The binder in this story covers a mostly helical patch on a MerR family transcriptional regulator from Chloroflexota. Aromatic and aliphatic side chains lie across the patch, with arginines, lysines and glutamates around them and a few loops at the edges.

Target sequence: MYLTMQEVAELTGISAYTIRFYEKSGILPRIERSESGIRRFSEADVACLRYIADFKKTGMALEDIAPLIAEISRYGCILNKYEQGEATEQSVIKRYQLLREQQQRLLEQRENLDRMLAEVGRKLERYERHFAAQSALAASGASAKESIER

Starting minibinder, 65 residues: GPPTFREILAIFRQAVAEGKTRDELLALLRKIAKQLLADDDDPDNDVEGVARAMLQFLEETVAKQ

Predicted structure:
């Protein structure tokens, strides 16, 4: 199933202008065109756009996002290029080091998020205890009121 | 050929470091967008719209770094 530019922009929240920039600058692979020249976006193309947006949210440098998208989408996987004689062993090592660095940064961000979630959870637990106490007081007052009215 | 994303980012970073105004950055990005769209006969291509999207994207990216 293929989507138009307008449908993809609506689905992803990424403007058509930004999507054109990504395609033309090489962050995104060239999008398939119909015989009439209209872009036909695949599900894989939409997934790439969502990955770009997600990596941006982590604060990842743009120069690091492009090679990750190439690896994820496989259109620029360096090992495939090496097997085809289009990349050197040095370029494979460099790509590996980039991916390892980005993995480590993402793991650190996950740890930071886990700590923040734990702190928020402790705060919510205190509020939940307060609400439980208020409910117990309301129930106790209702019971006392019922006894008096008998 | 047209500049790659890495080349565009380097050009933008240098222009920001040189103290270019937002209008000057946009003018620079119009030139780049024109190059990016030169070989594309897509009737929906809009050099100004792409340049403004590039500016917004690049500003957000540089600010986070």
């Amino acid at each position: 199933m293929y989507l138009t530019m307008q449908e993809v922009a609506e689905l992803t929240g990424i403007s058509a202008y930004t999507i054109r920039f990504y395609e033309k600058s090489g962050i995104l692979p060239r999008i398939e065109r119909s015989e009439s020249g209209i872009r036909r976006f695949s599900e894989a193309d939409v997934a790439c756009l969502r990955y770009i947006a997600d990596f941006k949210k982590t604060g990842m440098a743009l120069e690091d996002i492009a090679p990750l998208i190439a690896e994820i989408s496989r259109y620029g996987c360096i090992l495939n290029k090496y097997e085809q004689g289009e990349a050197t062993e040095q370029s494979v090592i460099k790509r590996y080091q980039l991916l390892r660095e980005q993995q480590q940064r993402l793991l650190e961000q996950r740890e930071n998020l886990d700590r923040m979630l734990a702190e928020v959870g402790r705060k919510l637990e205190r509020y939940e205890r307060h609400f439980a106490a208020q409910s117990a007081l309301a129930a106790s007052g209702a019971s006392a009121k019922e006894s008096i009215e008998r | 050929g047209p500049p790659t994303f890495r080349e565009i980012l380097a050009i933008f970073r240098q222009a920001v470091a040189e103290g270019k105004t937002r209008d000057e950055l946009l003018a620079l990005l119009r030139k780049i967008a024109k190059q990016l769209l030169a070989d594309d006969d897509d009737p929906d291509n809009d050099v100004e719209g792409v340049a403004r999207a590039m500016l917004q994207f690049l500003e957000e990216t540089v600010a986070k770094q």

At the outset, the binder's first helix meets the target around Phe21, Leu62 and Glu63, and its second touches Lys24. An acidic loop faces the target's Arg33 and Arg39, and the third helix runs from Tyr17 to Lys56.

All structures and changes in binding here are computed, and none has been checked by experiment. Each round mutates the binder and compares the result with the template, the best design so far.

## Round 1: Lys64

Does K64A bind more strongly than the template? No, predicted binding is about the same. The binder's Lys64, on the third helix, only grazes the target's Lys56, and alanine makes no lasting contact. There seems little to lose here, and the template stands.

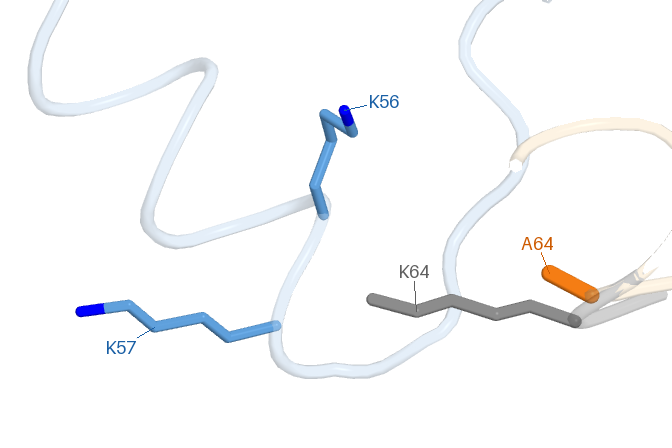
K64A near the target's Lys56 and Lys57, with the old side chain gray, the new one orange and target residues blue. The close-ups each come from a single predicted structure, whose polar contacts are dashed; the text follows the consensus of the predictions, so the two can differ.

## Round 2: Gln65

True or false: Q65S weakens binding? False, the prediction hardly shifts. Gln65, at the binder's tip, brushes the target's Ala61, and serine has no steady partner. The template keeps its glutamine.

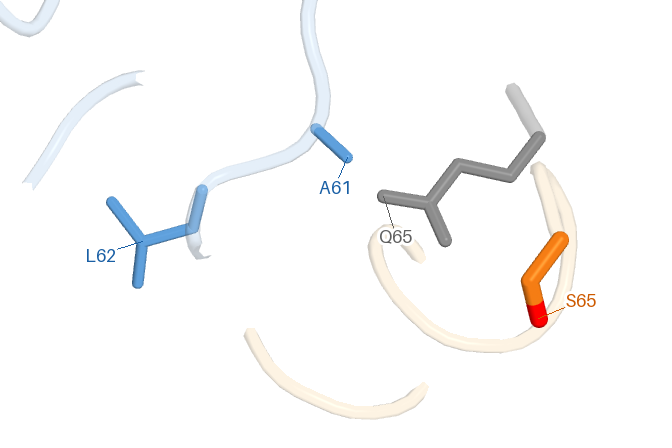
Q65S beside the target's Ala61 and Leu62.

## Round 3: Thr61 and Gln65

What does T61D+Q65V do to affinity? Predicted affinity rises sharply. On the third helix, Thr61 scarcely reaches the target's Leu62, whereas aspartate rests against it. Valine at 65 makes no stable contact. That hints at Asp61 as the cause, though neither mutation is tested alone. Both enter the template.

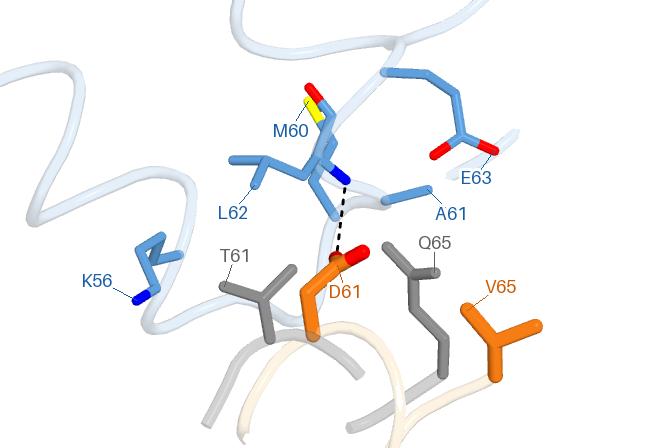
T61D+Q65V with the target's Lys56 and Met60 through Glu63.

## Round 4: Leu9 and Gly49

Would you expect L9I+G49A to loosen the binder's hold? Yes, the modelled hold loosens. Isoleucine at 9, on the first helix, leans on the target's Leu62 where leucine met Glu63. Alanine at 49, on the third helix, sits against Tyr17, which glycine hardly touched.

The binder's Arg6 gains a hydrogen bond to the Glu63 backbone, but its Asp46 loses one to Tyr17. That loss may outweigh the gains, though we cannot tell which mutation is responsible. Neither is kept.

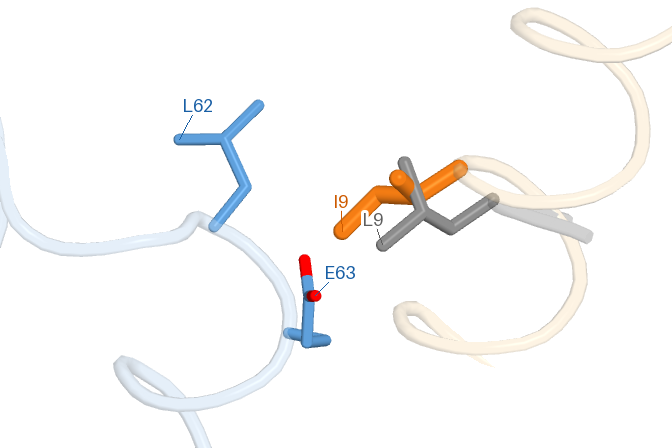
L9I next to the target's Leu62 and Glu63.

## Round 5: Asp61

Does D61E strengthen binding? No, predicted binding is far weaker. Glutamate keeps the contact with the target's Leu62, hydrogen bonds to its backbone and also reaches Ala61. Elsewhere, the binder's Lys64 comes close to the like-charged Lys56, and its Asp42 stops resting on Arg20. The longer side chain may shift the binder's seating, but the contacts do not fully explain so large a drop. Asp61 stays.

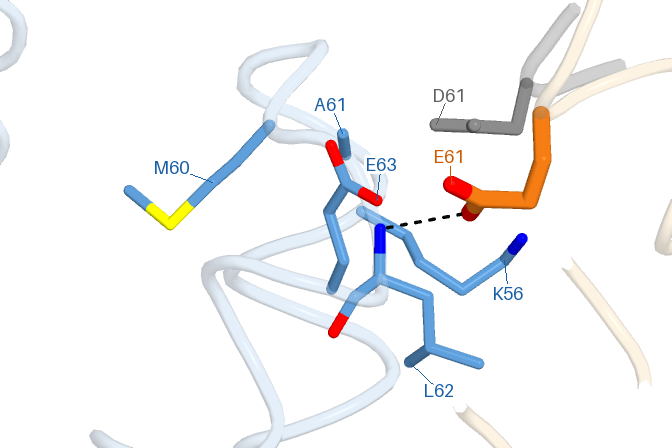
D61E with the target's Lys56, Ala61, Leu62 and Glu63.

## Round 6: Arg13 and Asp61

True or false: R13A+D61I makes a weaker binder? True, it is predicted to be much weaker, with no reliable placement on the target. Alanine cannot form the salt bridge from the binder's Arg13 to the target's Glu63, and isoleucine puts a branched hydrocarbon where aspartate met Leu62. Either could matter, and both are dropped.

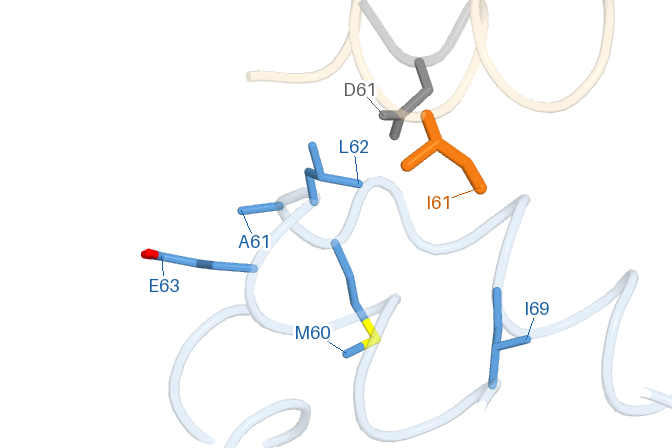
D61I near the target's Met60, Ala61, Leu62 and Glu63.

## Round 7: Leu36

How does L36F affect affinity? Computed affinity falls steeply, and the binder's position becomes uncertain. Leu36, on the second helix, lies against the target's Lys24. Phenylalanine is also hydrophobic, but its rigid ring may be too bulky for the space. Leucine remains.

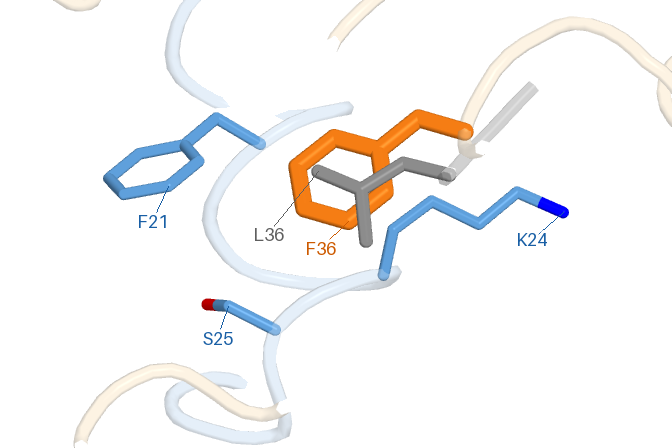
L36F facing the target's Phe21, Lys24 and Ser25.

## Round 8: Asp46

Should D46I loosen the hold? Yes, greatly in the prediction, which finds no convincing bound arrangement. The binder's loop residue Asp46 both rests on the target's Tyr17 and hydrogen bonds to it. An isoleucine side chain cannot make that bond, which also disappeared in round 4. The bond looks important, and Asp46 stays.

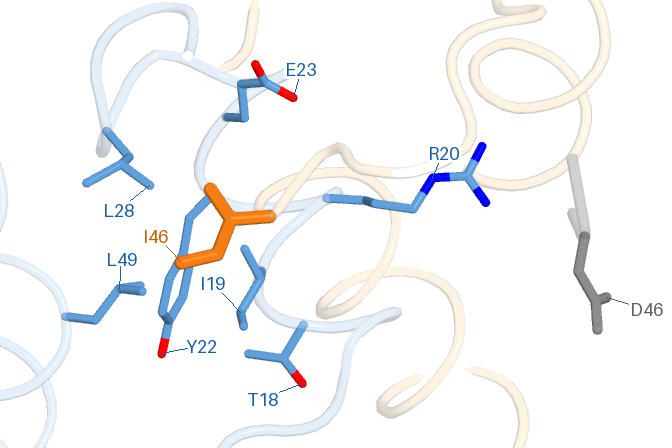
D46I laid onto the earlier design's pose, with target residues including Thr18, Arg20 and Tyr22.

## Round 9: Asp44

Does D44E bind more strongly than the template? Yes, stronger binding is predicted. In the binder's loop, Asp44 has a backbone hydrogen bond with the target's Arg20. Glutamate only skims that arginine, and the binder's Asp42 no longer presses against it. These contacts do not explain the gain, although a longer acid might reach the positive charge more easily. Glu44 joins the template.

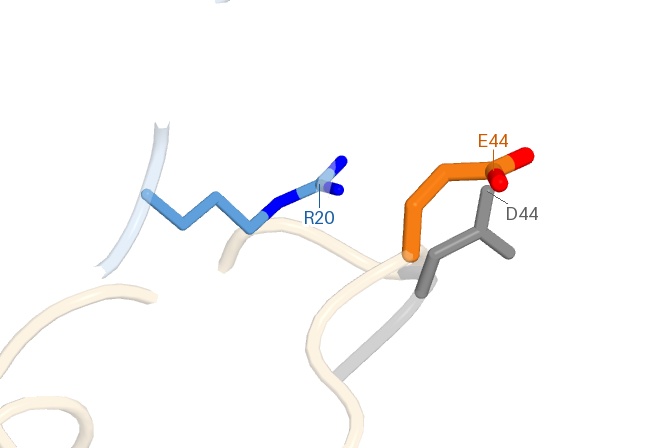
D44E beside the target's Arg20.

## Round 10: Leu36 and Glu44

True or false: L36F+E44T weakens binding? True, predicted binding drops heavily and no dependable complex emerges. Phenylalanine again replaces the leucine against the target's Lys24, while threonine removes the negative charge near Arg20. L36F did similar harm alone, so we learn little about threonine. The template is unchanged.

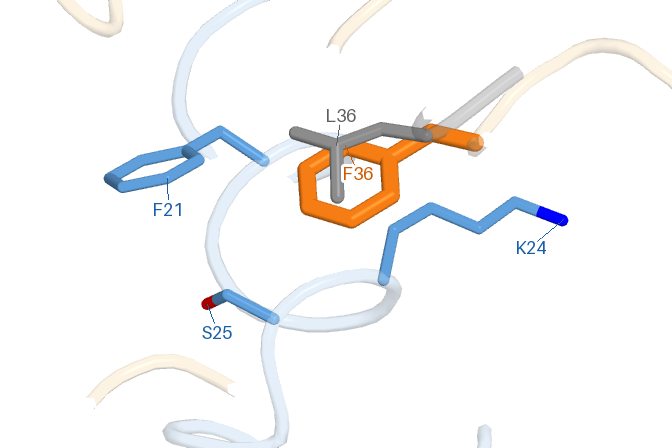
L36F with the target's Phe21, Lys24 and Ser25.

## Round 11: Phe5

What happens to affinity with F5N? The predicted loss is large, and the binder has no clear resting place. Phe5, on the first helix, nestles among the target's Phe21, Ser25, Ile27 and Leu62, with a backbone-to-backbone hydrogen bond to Ser25. Small, polar asparagine probably cannot fill this largely hydrophobic site. Phe5 is retained.

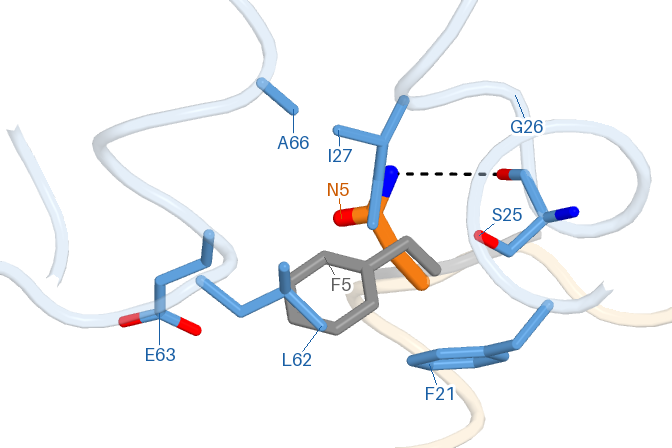
F5N among target residues including Phe21, Ser25, Ile27 and Leu62.

## Round 12: Asp42 and Val50

Would you expect D42W+V50I to loosen the hold? Yes, the modelled hold is far looser, with no trustworthy docking. Tryptophan removes the acid that links the binder's loop to the target's Arg20 and Arg39. Isoleucine adds bulk where Val50, on the third helix, meets Tyr17. The lost salt bridges are a plausible cause, but crowding could contribute too. Neither mutation goes forward.

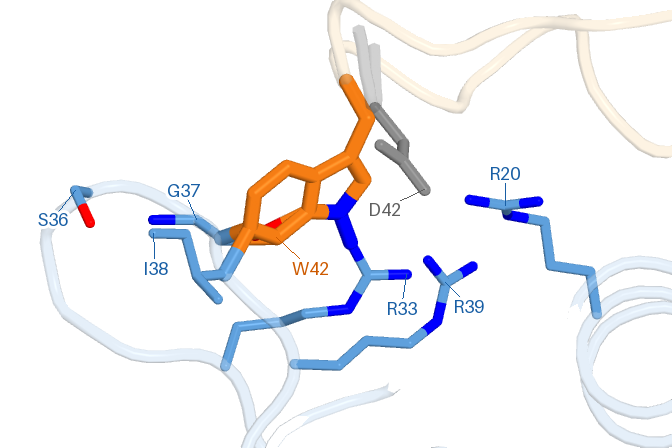
D42W near the target's Arg20, Arg33 and Arg39.

## Round 13: Phe57

Does F57E strengthen binding? Yes, the prediction improves. Phe57, on the third helix, contacts the target's Phe21, Tyr22, Ile27, Lys56 and Leu62, and has a backbone hydrogen bond with Lys56. Glutamate lies against Thr18, Phe21 and Tyr22, hydrogen bonds to Tyr22 and forms a salt bridge with Lys56.

The site looks hydrophobic, yet it offers a hydroxyl and a positive charge that a phenyl ring makes little use of. Pairing with them probably repays the lost packing. Smaller shifts follow, including the binder's Val50 settling against Arg20 and its Leu9 leaving Leu62. Glu57 enters the template.

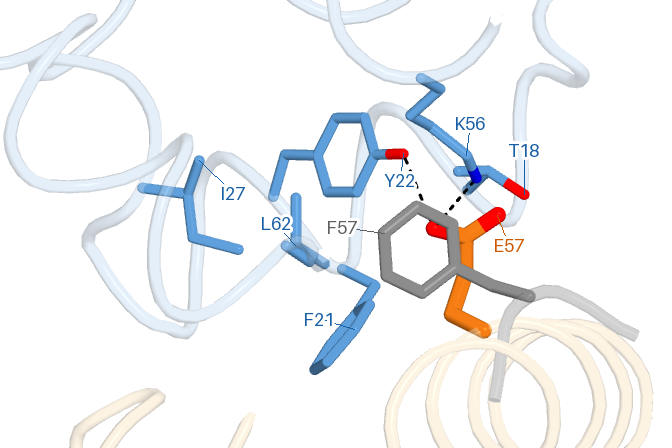
F57E amid the target's Thr18, Phe21, Tyr22, Ile27, Lys56 and Leu62.

## Round 14: Arg13 and Lys64

True or false: R13F+K64L makes a weaker binder? False, computed binding barely moves. Phenylalanine gives up Arg13's salt bridge and only grazes the target's Glu63. Lys64 now lies along the target's Gly59, Met60 and Ala61 and hydrogen bonds to the Met60 backbone, while leucine keeps just the Ala61 contact.

The binder's Asp42 and Glu44 lose salt bridges to Arg39 and Arg20, respectively, but its Asp39 gains one to Lys24 and its Phe5 reaches Ala66. These changes may offset one another. The template stands.

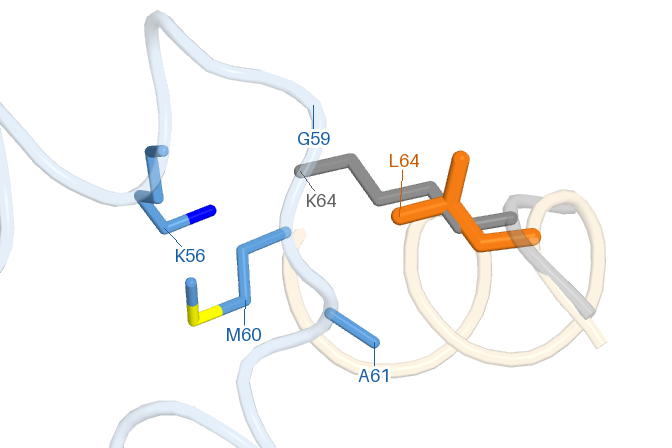
K64L beside the target's Lys56, Gly59, Met60 and Ala61.

## Round 15: Leu36

What effect does L36N have on affinity? Predicted affinity decreases. The binder's Leu36 now touches both Phe21 and Lys24 on the target, and asparagine keeps only Lys24. Together with L36F, this suggests a site that wants a hydrophobic side chain of moderate size. Leucine stays.

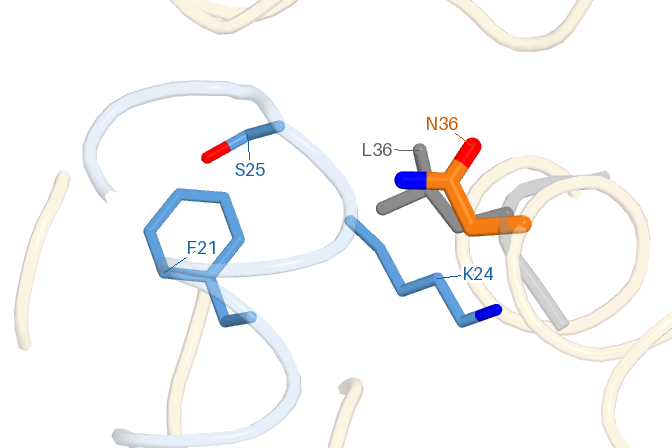
L36N opposite the target's Phe21, Lys24 and Ser25.

## Round 16: Glu57 and Lys64

Should E57P+K64L loosen the hold? Yes, a looser hold is predicted. Proline touches only the target's Phe21, giving up the hydrogen bond to Tyr22 and the salt bridge to Lys56, and it may distort the helix. Leucine at 64 again contacts only Ala61. The binder also loses Asp42's salt bridge to Arg20 and Ala53's contact with Thr18. K64L was tolerated alongside R13F, making proline the likelier cause. Neither is kept.

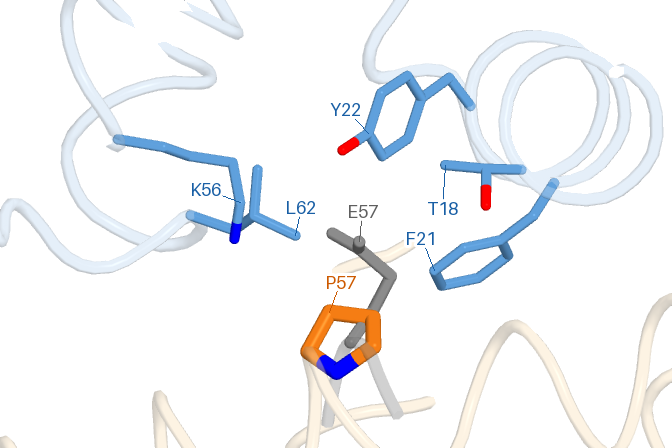
E57P with the target's Thr18, Phe21, Tyr22, Lys56 and Leu62.

## Round 17: Asp39

Does D39V bind more strongly than the template? No, the two are predicted to bind about equally. Neither side chain at this loop position keeps a steady contact with the target. The binder's Asp40 stops leaning on Lys24 and its Val50 leaves Arg20, with little apparent cost. Asp39 remains.

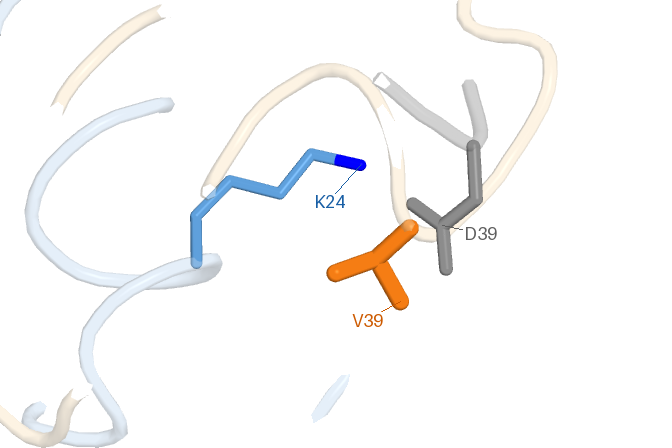
D39V near the target's Lys24.

## What this target wants

The best design comes from round 13 and carries D44E+F57E+T61D+Q65V. Its modelled interface is confident, and it is predicted to bind far better than the starting design.

Final sequence: GPPTFREILAIFRQAVAEGKTRDELLALLRKIAKQLLADDDDPENDVEGVARAMLQELEEDVAKV

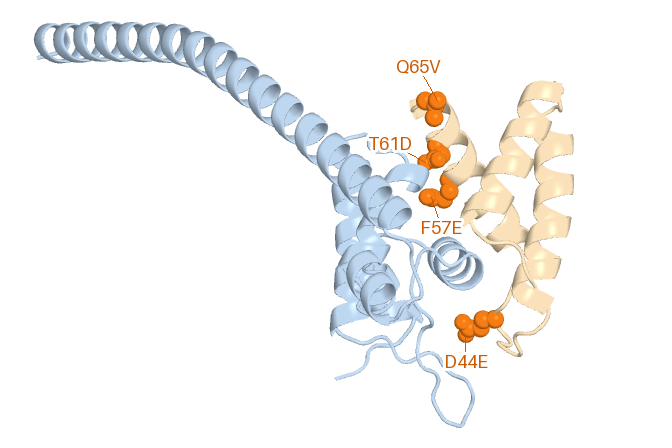
The final complex, with the target pale blue, the binder pale orange and side chains that differ from the start as orange spheres.

The predictions favor well-fitted hydrophobic side chains around the target's Phe21. These are the binder's Phe5, which also reaches Ile27 and Leu62, and Leu36, which also meets Lys24. Met54 sits against Phe21 too, but goes untested.

Around that center, they favor acids with specific partners. In the final model, the binder's Asp40, Asp42 and Glu44 form salt bridges across the target's Arg20, Lys24, Arg33 and Arg39. Asp46 hydrogen bonds to Tyr17, and Glu57 engages Tyr22 and Lys56. Asp61 hydrogen bonds to the backbone of Leu62 and Glu63, despite the latter's like charge. Length appears to matter as well as charge, since glutamate beats aspartate at 44 and the reverse holds at 61.

The predictions argue against asparagine at 5 or 36, phenylalanine at 36 and isoleucine at 46. Tryptophan at 42 and proline at 57 are also suspect, though each appears only in a paired mutation. Binder positions 39, 64 and 65 look more forgiving, and the salt bridge from Arg13 seems dispensable in at least one combination.